The target is UPF0235 protein lam_914 from Liberibacter.

Target sequence: MFIIDVQIISNAKRSGLVSLKILQNSSVYIKIKVNSPPEKGKANQEMIKMLSKILSVKKSSIKIISGERISSKKLHIDANKKDLMEILEQQI

Starting nanobody, numbered sequentially along the chain: QVQLVESGGGLVQPGGSLRLSCAASGFTISDANMGWYRQAPGKQRELVARFISGVPPVYADSVKGRFTISGDNAKNTVYLQMNSLKPEDTAVYYCNALLADESSDEPYTDYWGQGTQVTVSS

The two are predicted to dock like this:
């Protein structure tokens, strides 16, 4: 079970990873900007696509467990925690 | 069909520069996790650099500050600019793409190019 905190910025001119922080307690905070508008889940879909590429997991492995309609979200990633942390640590 | 074609390898003196190219076909590089790997004789293949559109590149510690990975979406090509080359950079360099088919439940699939030789010697 792996849960991360993500902040999404919608309506950006270019999509991208804005920041990534790993705290001493292994909590992960990611800020992502997306070109998509926030309506109808479009920003959420683009966020999930970008995270799936960064983490090398299927989109279906990423679930929003809180904050679906707001910018601050908690996501569950159905993959091996050690593997995901290695990828995130290389990305910092 | 997915295809990756590397070019730009060769023989160069220490301190020299080379630019490697990876021309991709069968997919759009902005949809993939792209990478350059290298393998010296008798050694395991190792990551050199990773490129995802919109994400800061990842580099192996041994190449940081000397190598730059970039992408050109119009040409569907990923580049590796290699500066200040050292003898230990001698290896076959491989382009890699990780992609998933969004129309199926398939996991990510690795695709590899044929490799291009880089030799750094005086």
């Amino acid at each position: 079970m792996f849960i991360i905190d993500v902040q999404i910025i919608s309506n950006a001119k270019r999509s991208g990873l804005v920041s990534l922080k790993i705290l001493q307690n292994s909590s992960v905070y990611i800020k992502i900007k997306v070109n998509s508008p926030p309506e109808k889940g479009k920003a959420n879909q683009e966020m999930i696509k970008m995270l799936s590429k960064i983490l090398s997991v299927k989109k279906s492995s990423i679930k929003i467990i809180s904050g679906e309609r707001i910018s601050s979200k908690k996501l569950h990633i159905d993959a091996n925690k050690k593997d995901l942390m290695e990828i995130l640590e290389q990305q910092i | 069909q997915v295809q990756l074609v590397e070019s730009g390898g060769g023989l160069v003196q220490p301190g020299g520069s080379l630019r490697l190219s990876c021309a991709a076909s069968g997919f759009t590089i902005s949809d993939a996790n792209m990478g350059w790997y290298r393998q010296a004789p008798g050694k395991q293949r190792e990551l050199v650099a990773r490129f995802i559109s919109g994400v800061p590149p990842v580099y192996a510690d041994s190449v940081k500050g000397r190598f730059t990975i970039s992408g050109d979406n119009a040409k569907n090509t990923v580049y590796l600019q290699m500066n200040s080359l050292k003898p230990e950079d001698t290896a076959v360099y491989y382009c890699n793409a990780l992609l998933a088919d969004e129309s199926s439940d398939e996991p990510y699939t690795d695709y590899w190019g044929q490799g291009t030789q880089v030799t750094v010697s005086s």

All structures and binding effects here are computed estimates, which experiments would have to confirm.

## Round 1

Binder Ala32 (CDR1) grazes target Lys53, and binder Ile52 (CDR2) rests against target Lys53 and Ile54. Does changing alanine 32 to glutamate and isoleucine 52 to aspartate make a worse binder than the parent sequence, the best design so far?

Prediction: Yes, far worse, so the parent stays. No reliable pose emerges. Placing a charge against nonpolar target Ile54 may be costly.

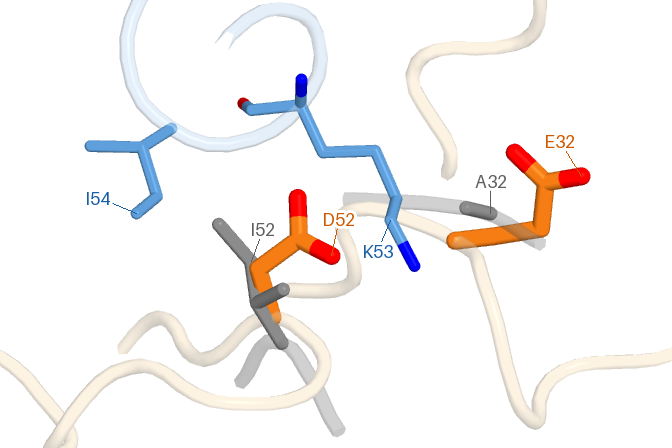
Isoleucine 52 to aspartate and alanine 32 to glutamate, overlaid on the parent pose near target Lys53 and Ile54, with old side chains gray, new ones orange and target residues blue. Dashes in these pictures mark polar contacts in a single prediction; the text counts only contacts that most of the models share.

## Round 2

Binder Pro56 (CDR2) touches target Leu17 and Gln91. Binder Tyr108 (CDR3) hydrogen-bonds to target Ser52 and Lys53 and lies against Ser56 and Val57. Where do proline 56 to serine and tyrosine 108 to aspartate leave binding?

Prediction: Far behind the parent. The complex cannot be modelled with confidence, perhaps because both rings give way to small polar groups.

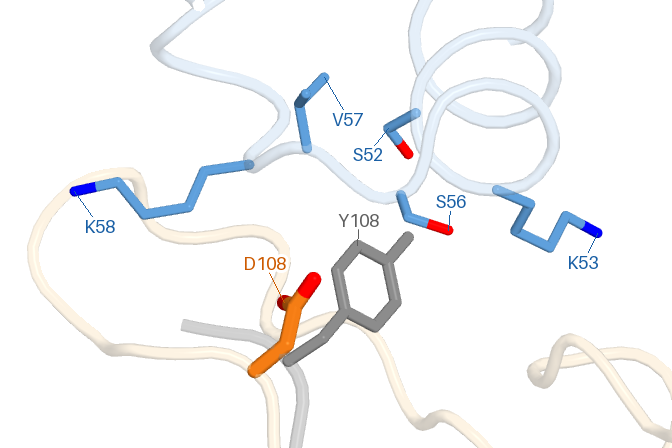
Tyrosine 108 to aspartate, overlaid on the parent pose near target Ser52, Lys53, Ser56 and Val57.

## Round 3

Binder Ile52 and Val55 (CDR2) both touch target Ile54, and Val55 also meets Leu17. Would isoleucine 52 to leucine with valine 55 to methionine loosen the grip?

Prediction: Yes, greatly, and the pose is uncertain. Both replacements are hydrophobic, so shape may matter here as well as chemistry.

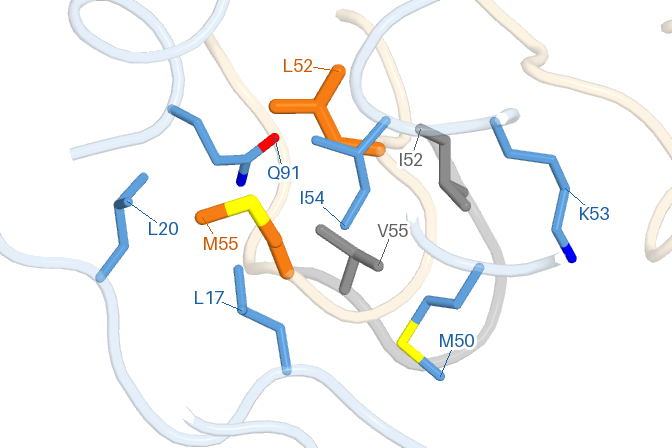
Valine 55 to methionine and isoleucine 52 to leucine, overlaid on the parent pose near target Leu17, Lys53 and Ile54.

## Round 4

Binder Ala32 skims target Lys53, while Tyr108 hydrogen-bonds to Ser52 and Lys53 on the target helix. Is it true that alanine 32 to valine and tyrosine 108 to phenylalanine leave binding unaffected?

Prediction: No, it drops sharply, with no dependable pose. Phenylalanine lacks the hydrogen-bonding hydroxyl, though valine's bulk could also be responsible.

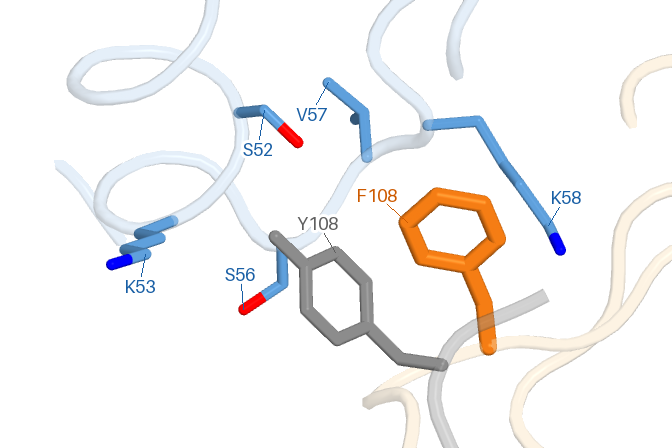
Tyrosine 108 to phenylalanine near target Ser52, Lys53, Ser56 and Val57.

## Round 5

Binder Asn33 (CDR1) hydrogen-bonds to the backbone of target Lys53, which Ala32 brushes. Is binding increased, decreased or unchanged by alanine 32 to serine and asparagine 33 to serine?

Prediction: Greatly decreased, and the pose is unresolved. Ser33 may be too short to reach the target backbone.

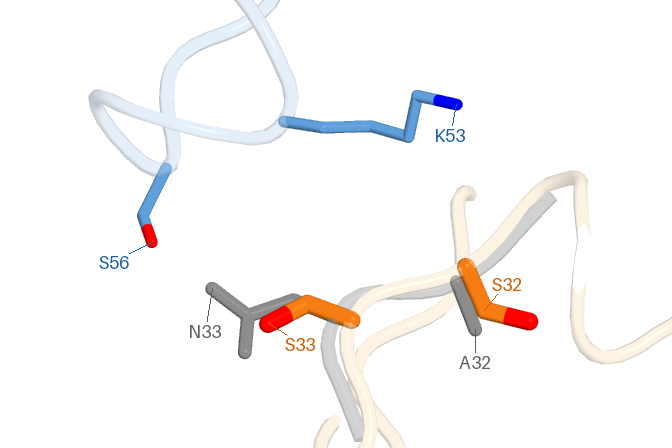
Asparagine 33 to serine and alanine 32 to serine, overlaid on the parent pose near target Lys53 and Ser56.

## Round 6

Binder Val58 (CDR2) sits against target Gln90 and Gln91, and Tyr108 covers target Ser52, Ser56 and Val57. Do valine 58 to tyrosine and tyrosine 108 to arginine make a worse binder?

Prediction: Yes, worse, so the starting sequence remains the parent. Tyr58 keeps only target Gln90, and Arg108 just brushes target Ser56 and Ile87. The binder shifts, perhaps to accommodate Tyr58, losing contacts that include its Asp31 salt bridge to target Lys49.

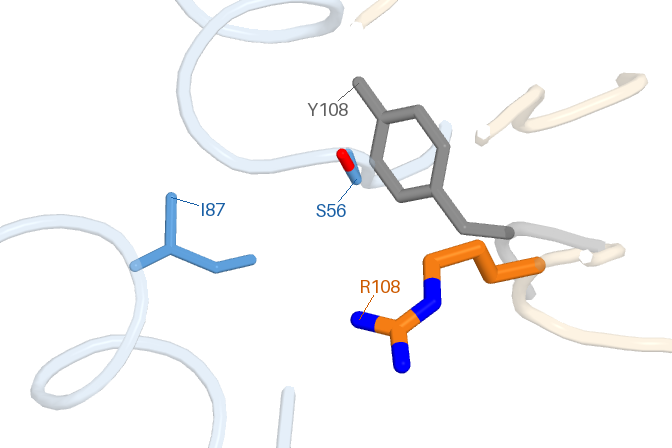
Tyrosine 108 to arginine near target Ser56 and Ile87, with the parent overlaid on the new pose.

## Round 7

Binder Asn33 and Tyr108 both hydrogen-bond to the backbone of target Lys53. Where does a variant with asparagine 33 to glutamine and tyrosine 108 to arginine stand?

Prediction: Ahead, and it becomes the parent sequence. Gln33 keeps its backbone bond and adds one to target Ser56, plausibly through its longer reach. Arg108 hydrogen-bonds to target Ser52 and lies along Lys53, Ser56 and Val57. Arginine also appears in round 6, so its effect may depend on the accompanying change.

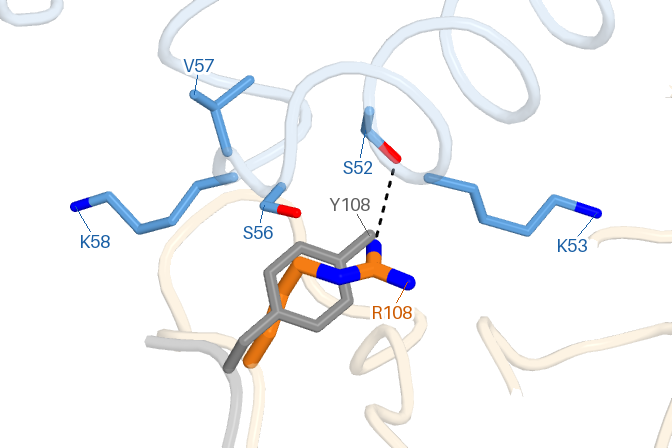
Tyrosine 108 to arginine near target Ser52, Lys53, Ser56 and Val57.

## Round 8

In CDR2, binder Arg50 hydrogen-bonds to target Gln90, and Gly54 pairs backbone to backbone with target strand residue Leu17. Would arginine 50 to threonine and glycine 54 to arginine cost grip?

Prediction: Yes, a great deal, with no trustworthy pose. Threonine probably cannot reach Gln90, and Arg54 may crowd the target strand.

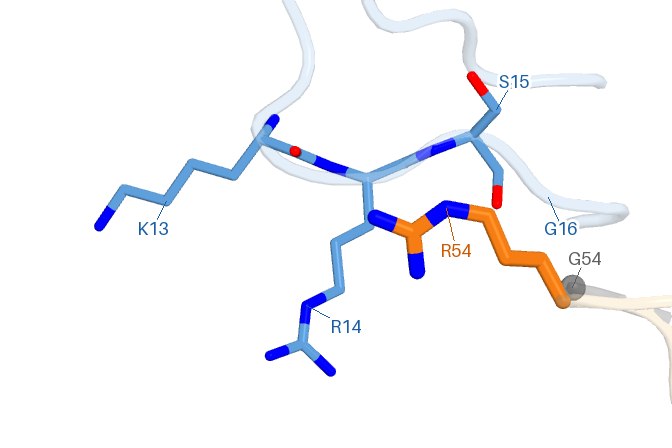
Glycine 54 to arginine, overlaid on the parent pose near target Lys13, Arg14, Ser15 and Gly16.

## Round 9

Binder Ser30 (CDR1) and Gly54 use their backbones to bond to target Lys53 and Leu17, respectively. Is binding unaffected by serine 30 to threonine and glycine 54 to serine?

Prediction: No, it falls steeply. Both bonds survive, although binder Glu102 loses its salt bridge to target Lys49. The contacts give no clear explanation, but position 54 may need glycine's flexibility.

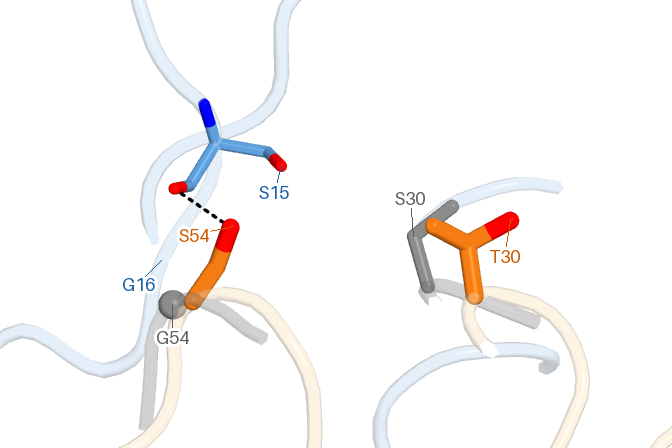
Glycine 54 to serine and serine 30 to threonine, with target Ser15 and Gly16.

## Round 10

Binder Ser30 makes a backbone bond to target Lys53, while Ala100 (CDR3) has no lasting contact. How would you classify the effect on binding of serine 30 to aspartate and alanine 100 to leucine?

Prediction: Greatly increased, and this becomes the parent sequence. Leu100 settles against target loop residues Ser56 and Val57, probably burying nonpolar surface. Asp30 keeps the backbone bond, and its charge may suit the lysine-bearing target helix. The gain comes despite binder Glu102 losing its salt bridge to target Lys49.

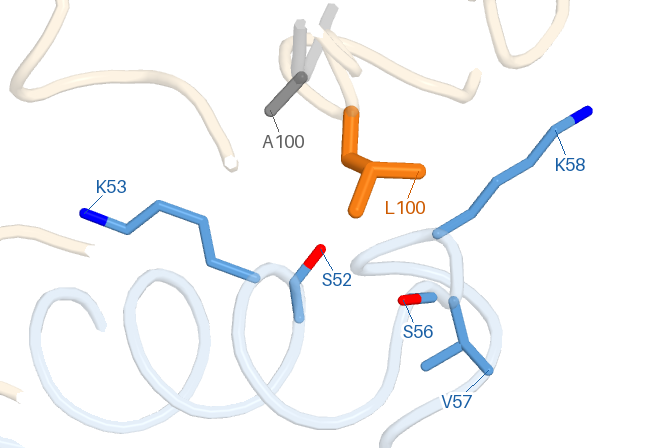
Alanine 100 to leucine near target Ser56 and Val57.

## Round 11

Binder Gln33 hydrogen-bonds to target Lys53 and Ser56, and Leu100 covers target Ser56 and Val57. Is the binder worse after glutamine 33 to isoleucine and leucine 100 to serine?

Prediction: Yes, much worse. Ile33 touches target Lys53, but its side chain cannot hydrogen-bond, and Ser100 has no stable partner. Each seems to have the wrong polarity for its site.

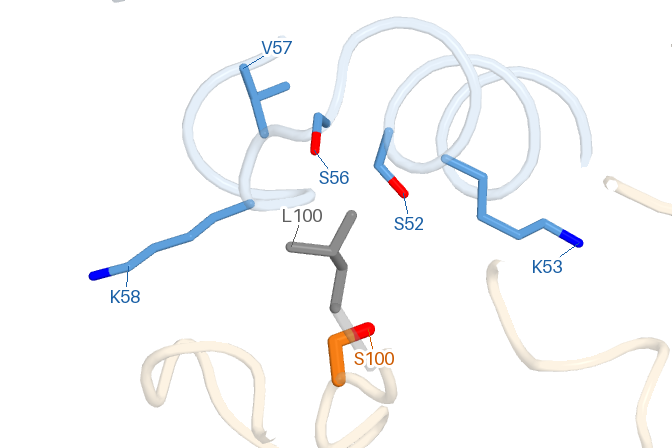
Leucine 100 to serine near target Ser56 and Val57.

## Round 12

Binder Ala32 lightly touches target Lys53, and Val58 leans on target Gln90 and Gln91. Where do alanine 32 to tyrosine and valine 58 to serine place the design?

Prediction: Behind the parent. Tyr32 still only grazes Lys53, while Ser58 scarcely reaches the glutamines, suggesting lost packing with little in return.

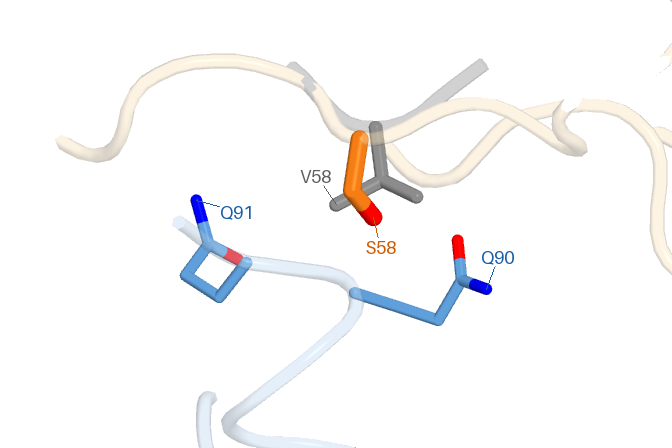
Valine 58 to serine near target Gln90 and Gln91.

## Round 13

Binder Leu100 lies on target Ser56 and Val57, while Arg108 now only skims Ser56. Would the grip loosen with leucine 100 to alanine and arginine 108 to tyrosine?

Prediction: Yes, considerably. Tyr108 regains its original hydrogen bonds and packing, but Ala100 makes no consistent contact. Tyrosine apparently cannot make up for the missing leucine.

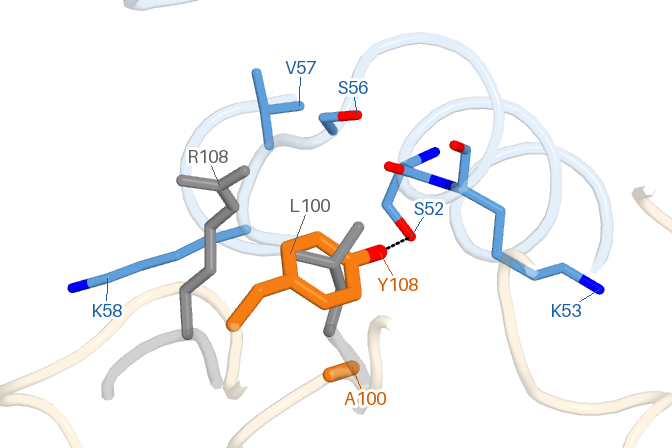
Arginine 108 to tyrosine and leucine 100 to alanine near target Ser52, Lys53, Ser56 and Val57.

## Round 14

Binder Gln33 bridges target Lys53 and Ser56, with Leu100 against target Ser56 and Val57. Is it true that glutamine 33 to asparagine and leucine 100 to alanine leave binding as it is?

Prediction: No, it drops a long way. Asn33 bonds only to target Ser56, Ala100 touches target Val57 and Lys58, and binder Ile52 loses target Ile54. The shorter side chains may seat the binder less well.

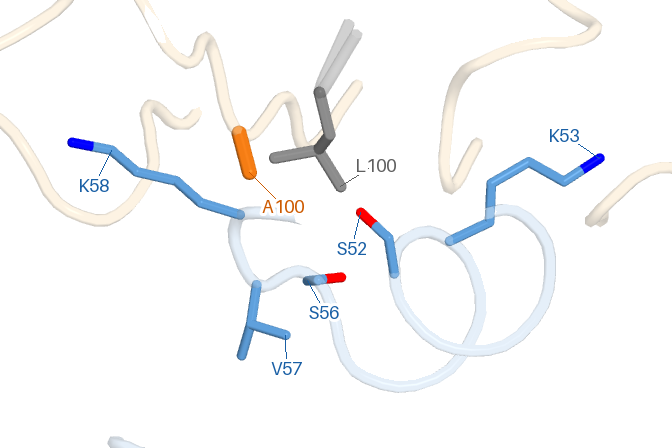
Leucine 100 to alanine near target Ser56, Val57 and Lys58.

## Round 15

Binder Asp30 holds target Lys53 through a backbone bond, and Glu102 (CDR3) has only glancing contact with target Lys59. Do aspartate 30 to threonine and glutamate 102 to arginine increase binding, decrease it or leave it unchanged?

Prediction: Binding is greatly decreased. Thr30 keeps the bond, Arg102 finds no regular partner, and binder Leu98 leaves target Ser56. Such modest contact changes explain little, but a more positive binder may suit this lysine-rich face poorly.

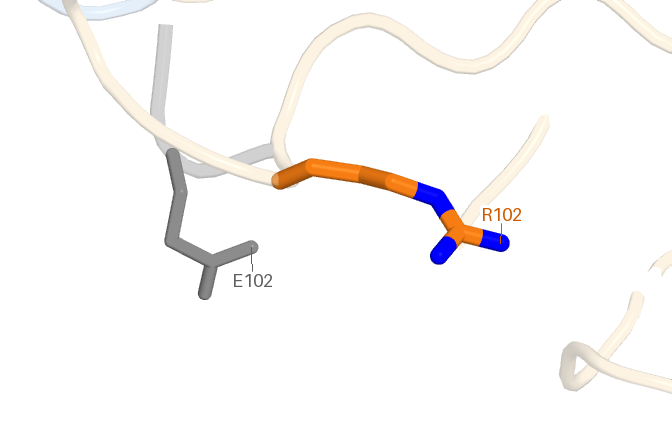
Glutamate 102 to arginine, with no target residue close enough to draw.

## Round 16

Binder Gly54 pairs with the backbone of target Leu17, while Ser103 (CDR3) has no persistent contact. Do glycine 54 to threonine and serine 103 to proline give a worse binder?

Prediction: Yes, far worse. Thr54 touches target Ser15 but loses the Leu17 bond. New CDR3 contacts, including a Pro103 backbone bond to target Lys58, do not compensate. As in rounds 8 and 9, a side chain at 54 may fit poorly.

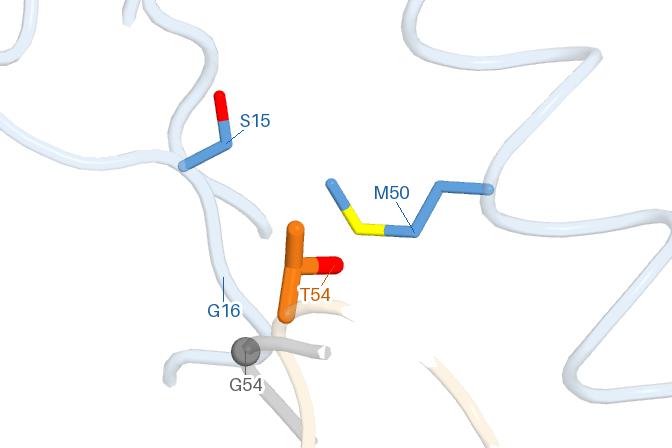
Glycine 54 to threonine near target Ser15, Gly16 and Met50.

## Round 17

Binder Leu100 rests on target Ser56 and Val57, and Ser103 has no steady partner. Where do leucine 100 to alanine and serine 103 to glycine leave binding?

Prediction: Far behind the parent. Ala100 merely brushes target Ser52 and Gly103 stays unengaged, although binder Asp101 gains contacts with target Lys58 and Lys59. Lost leucine packing is the likeliest cause, though glycine may also loosen the loop.

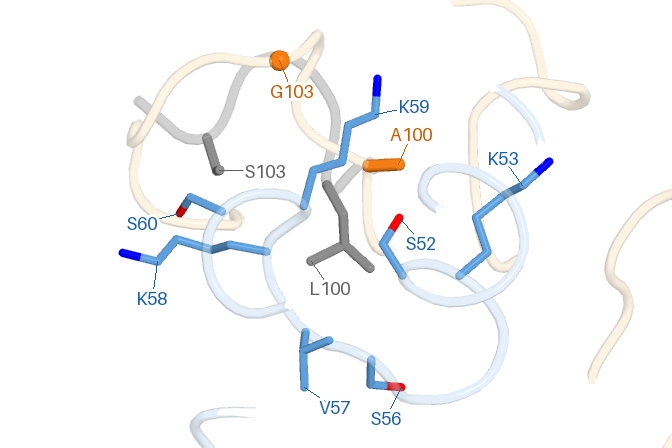
Leucine 100 to alanine and serine 103 to glycine near target Ser56, Val57, Lys58 and Lys59.

## What the predictions favor

The best design comes from round 10 and carries Asp30, Gln33, Leu100 and Arg108. It is predicted to bind far better than the starting nanobody, with a confidently modelled interface.

Final sequence: QVQLVESGGGLVQPGGSLRLSCAASGFTIDDAQMGWYRQAPGKQRELVARFISGVPPVYADSVKGRFTISGDNAKNTVYLQMNSLKPEDTAVYYCNALLLDESSDEPRTDYWGQGTQVTVSS

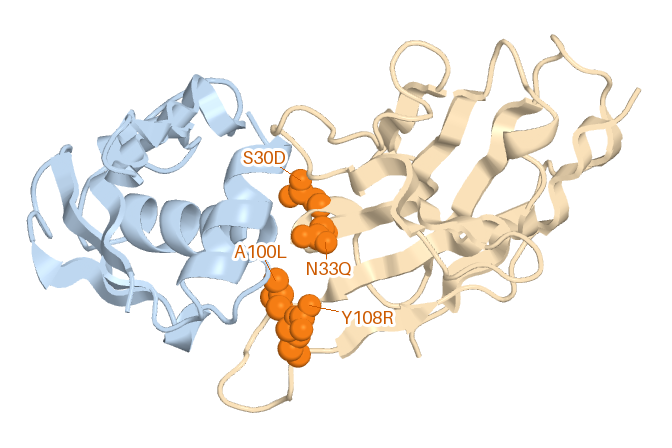
The whole final complex, with the target pale blue, the binder pale orange and side chains that differ from the start as orange spheres.

Changes come in pairs, so individual preferences are inferred. The predictions favor leucine at binder position 100 to cover target Ser56 and Val57, supported by Leu98: every variant that shrinks Leu100 fares far worse. At 33 they favor a long amide linking target Lys53 and Ser56. Acidic binder residues at 30, 31 and 102 seem to suit the target's lysines, with Asp31 forming a salt bridge to Lys49. Binder Arg108 is retained but contributes little direct contact.

In CDR2, the predictions favor compact nonpolar Ile52, Val55 and Pro56 against target Leu17, Lys53 and Ile54, with Gly54 pairing to the Leu17 backbone. Binder Arg50 and Val58 engage the target helix carrying Gln90 and Gln91. The predictions argue against any side chain at binder position 54, small polar replacements for the nonpolar contacts, and trading acidic residues for positive charge, and they show no benefit from enlarging Ala32 or Val58.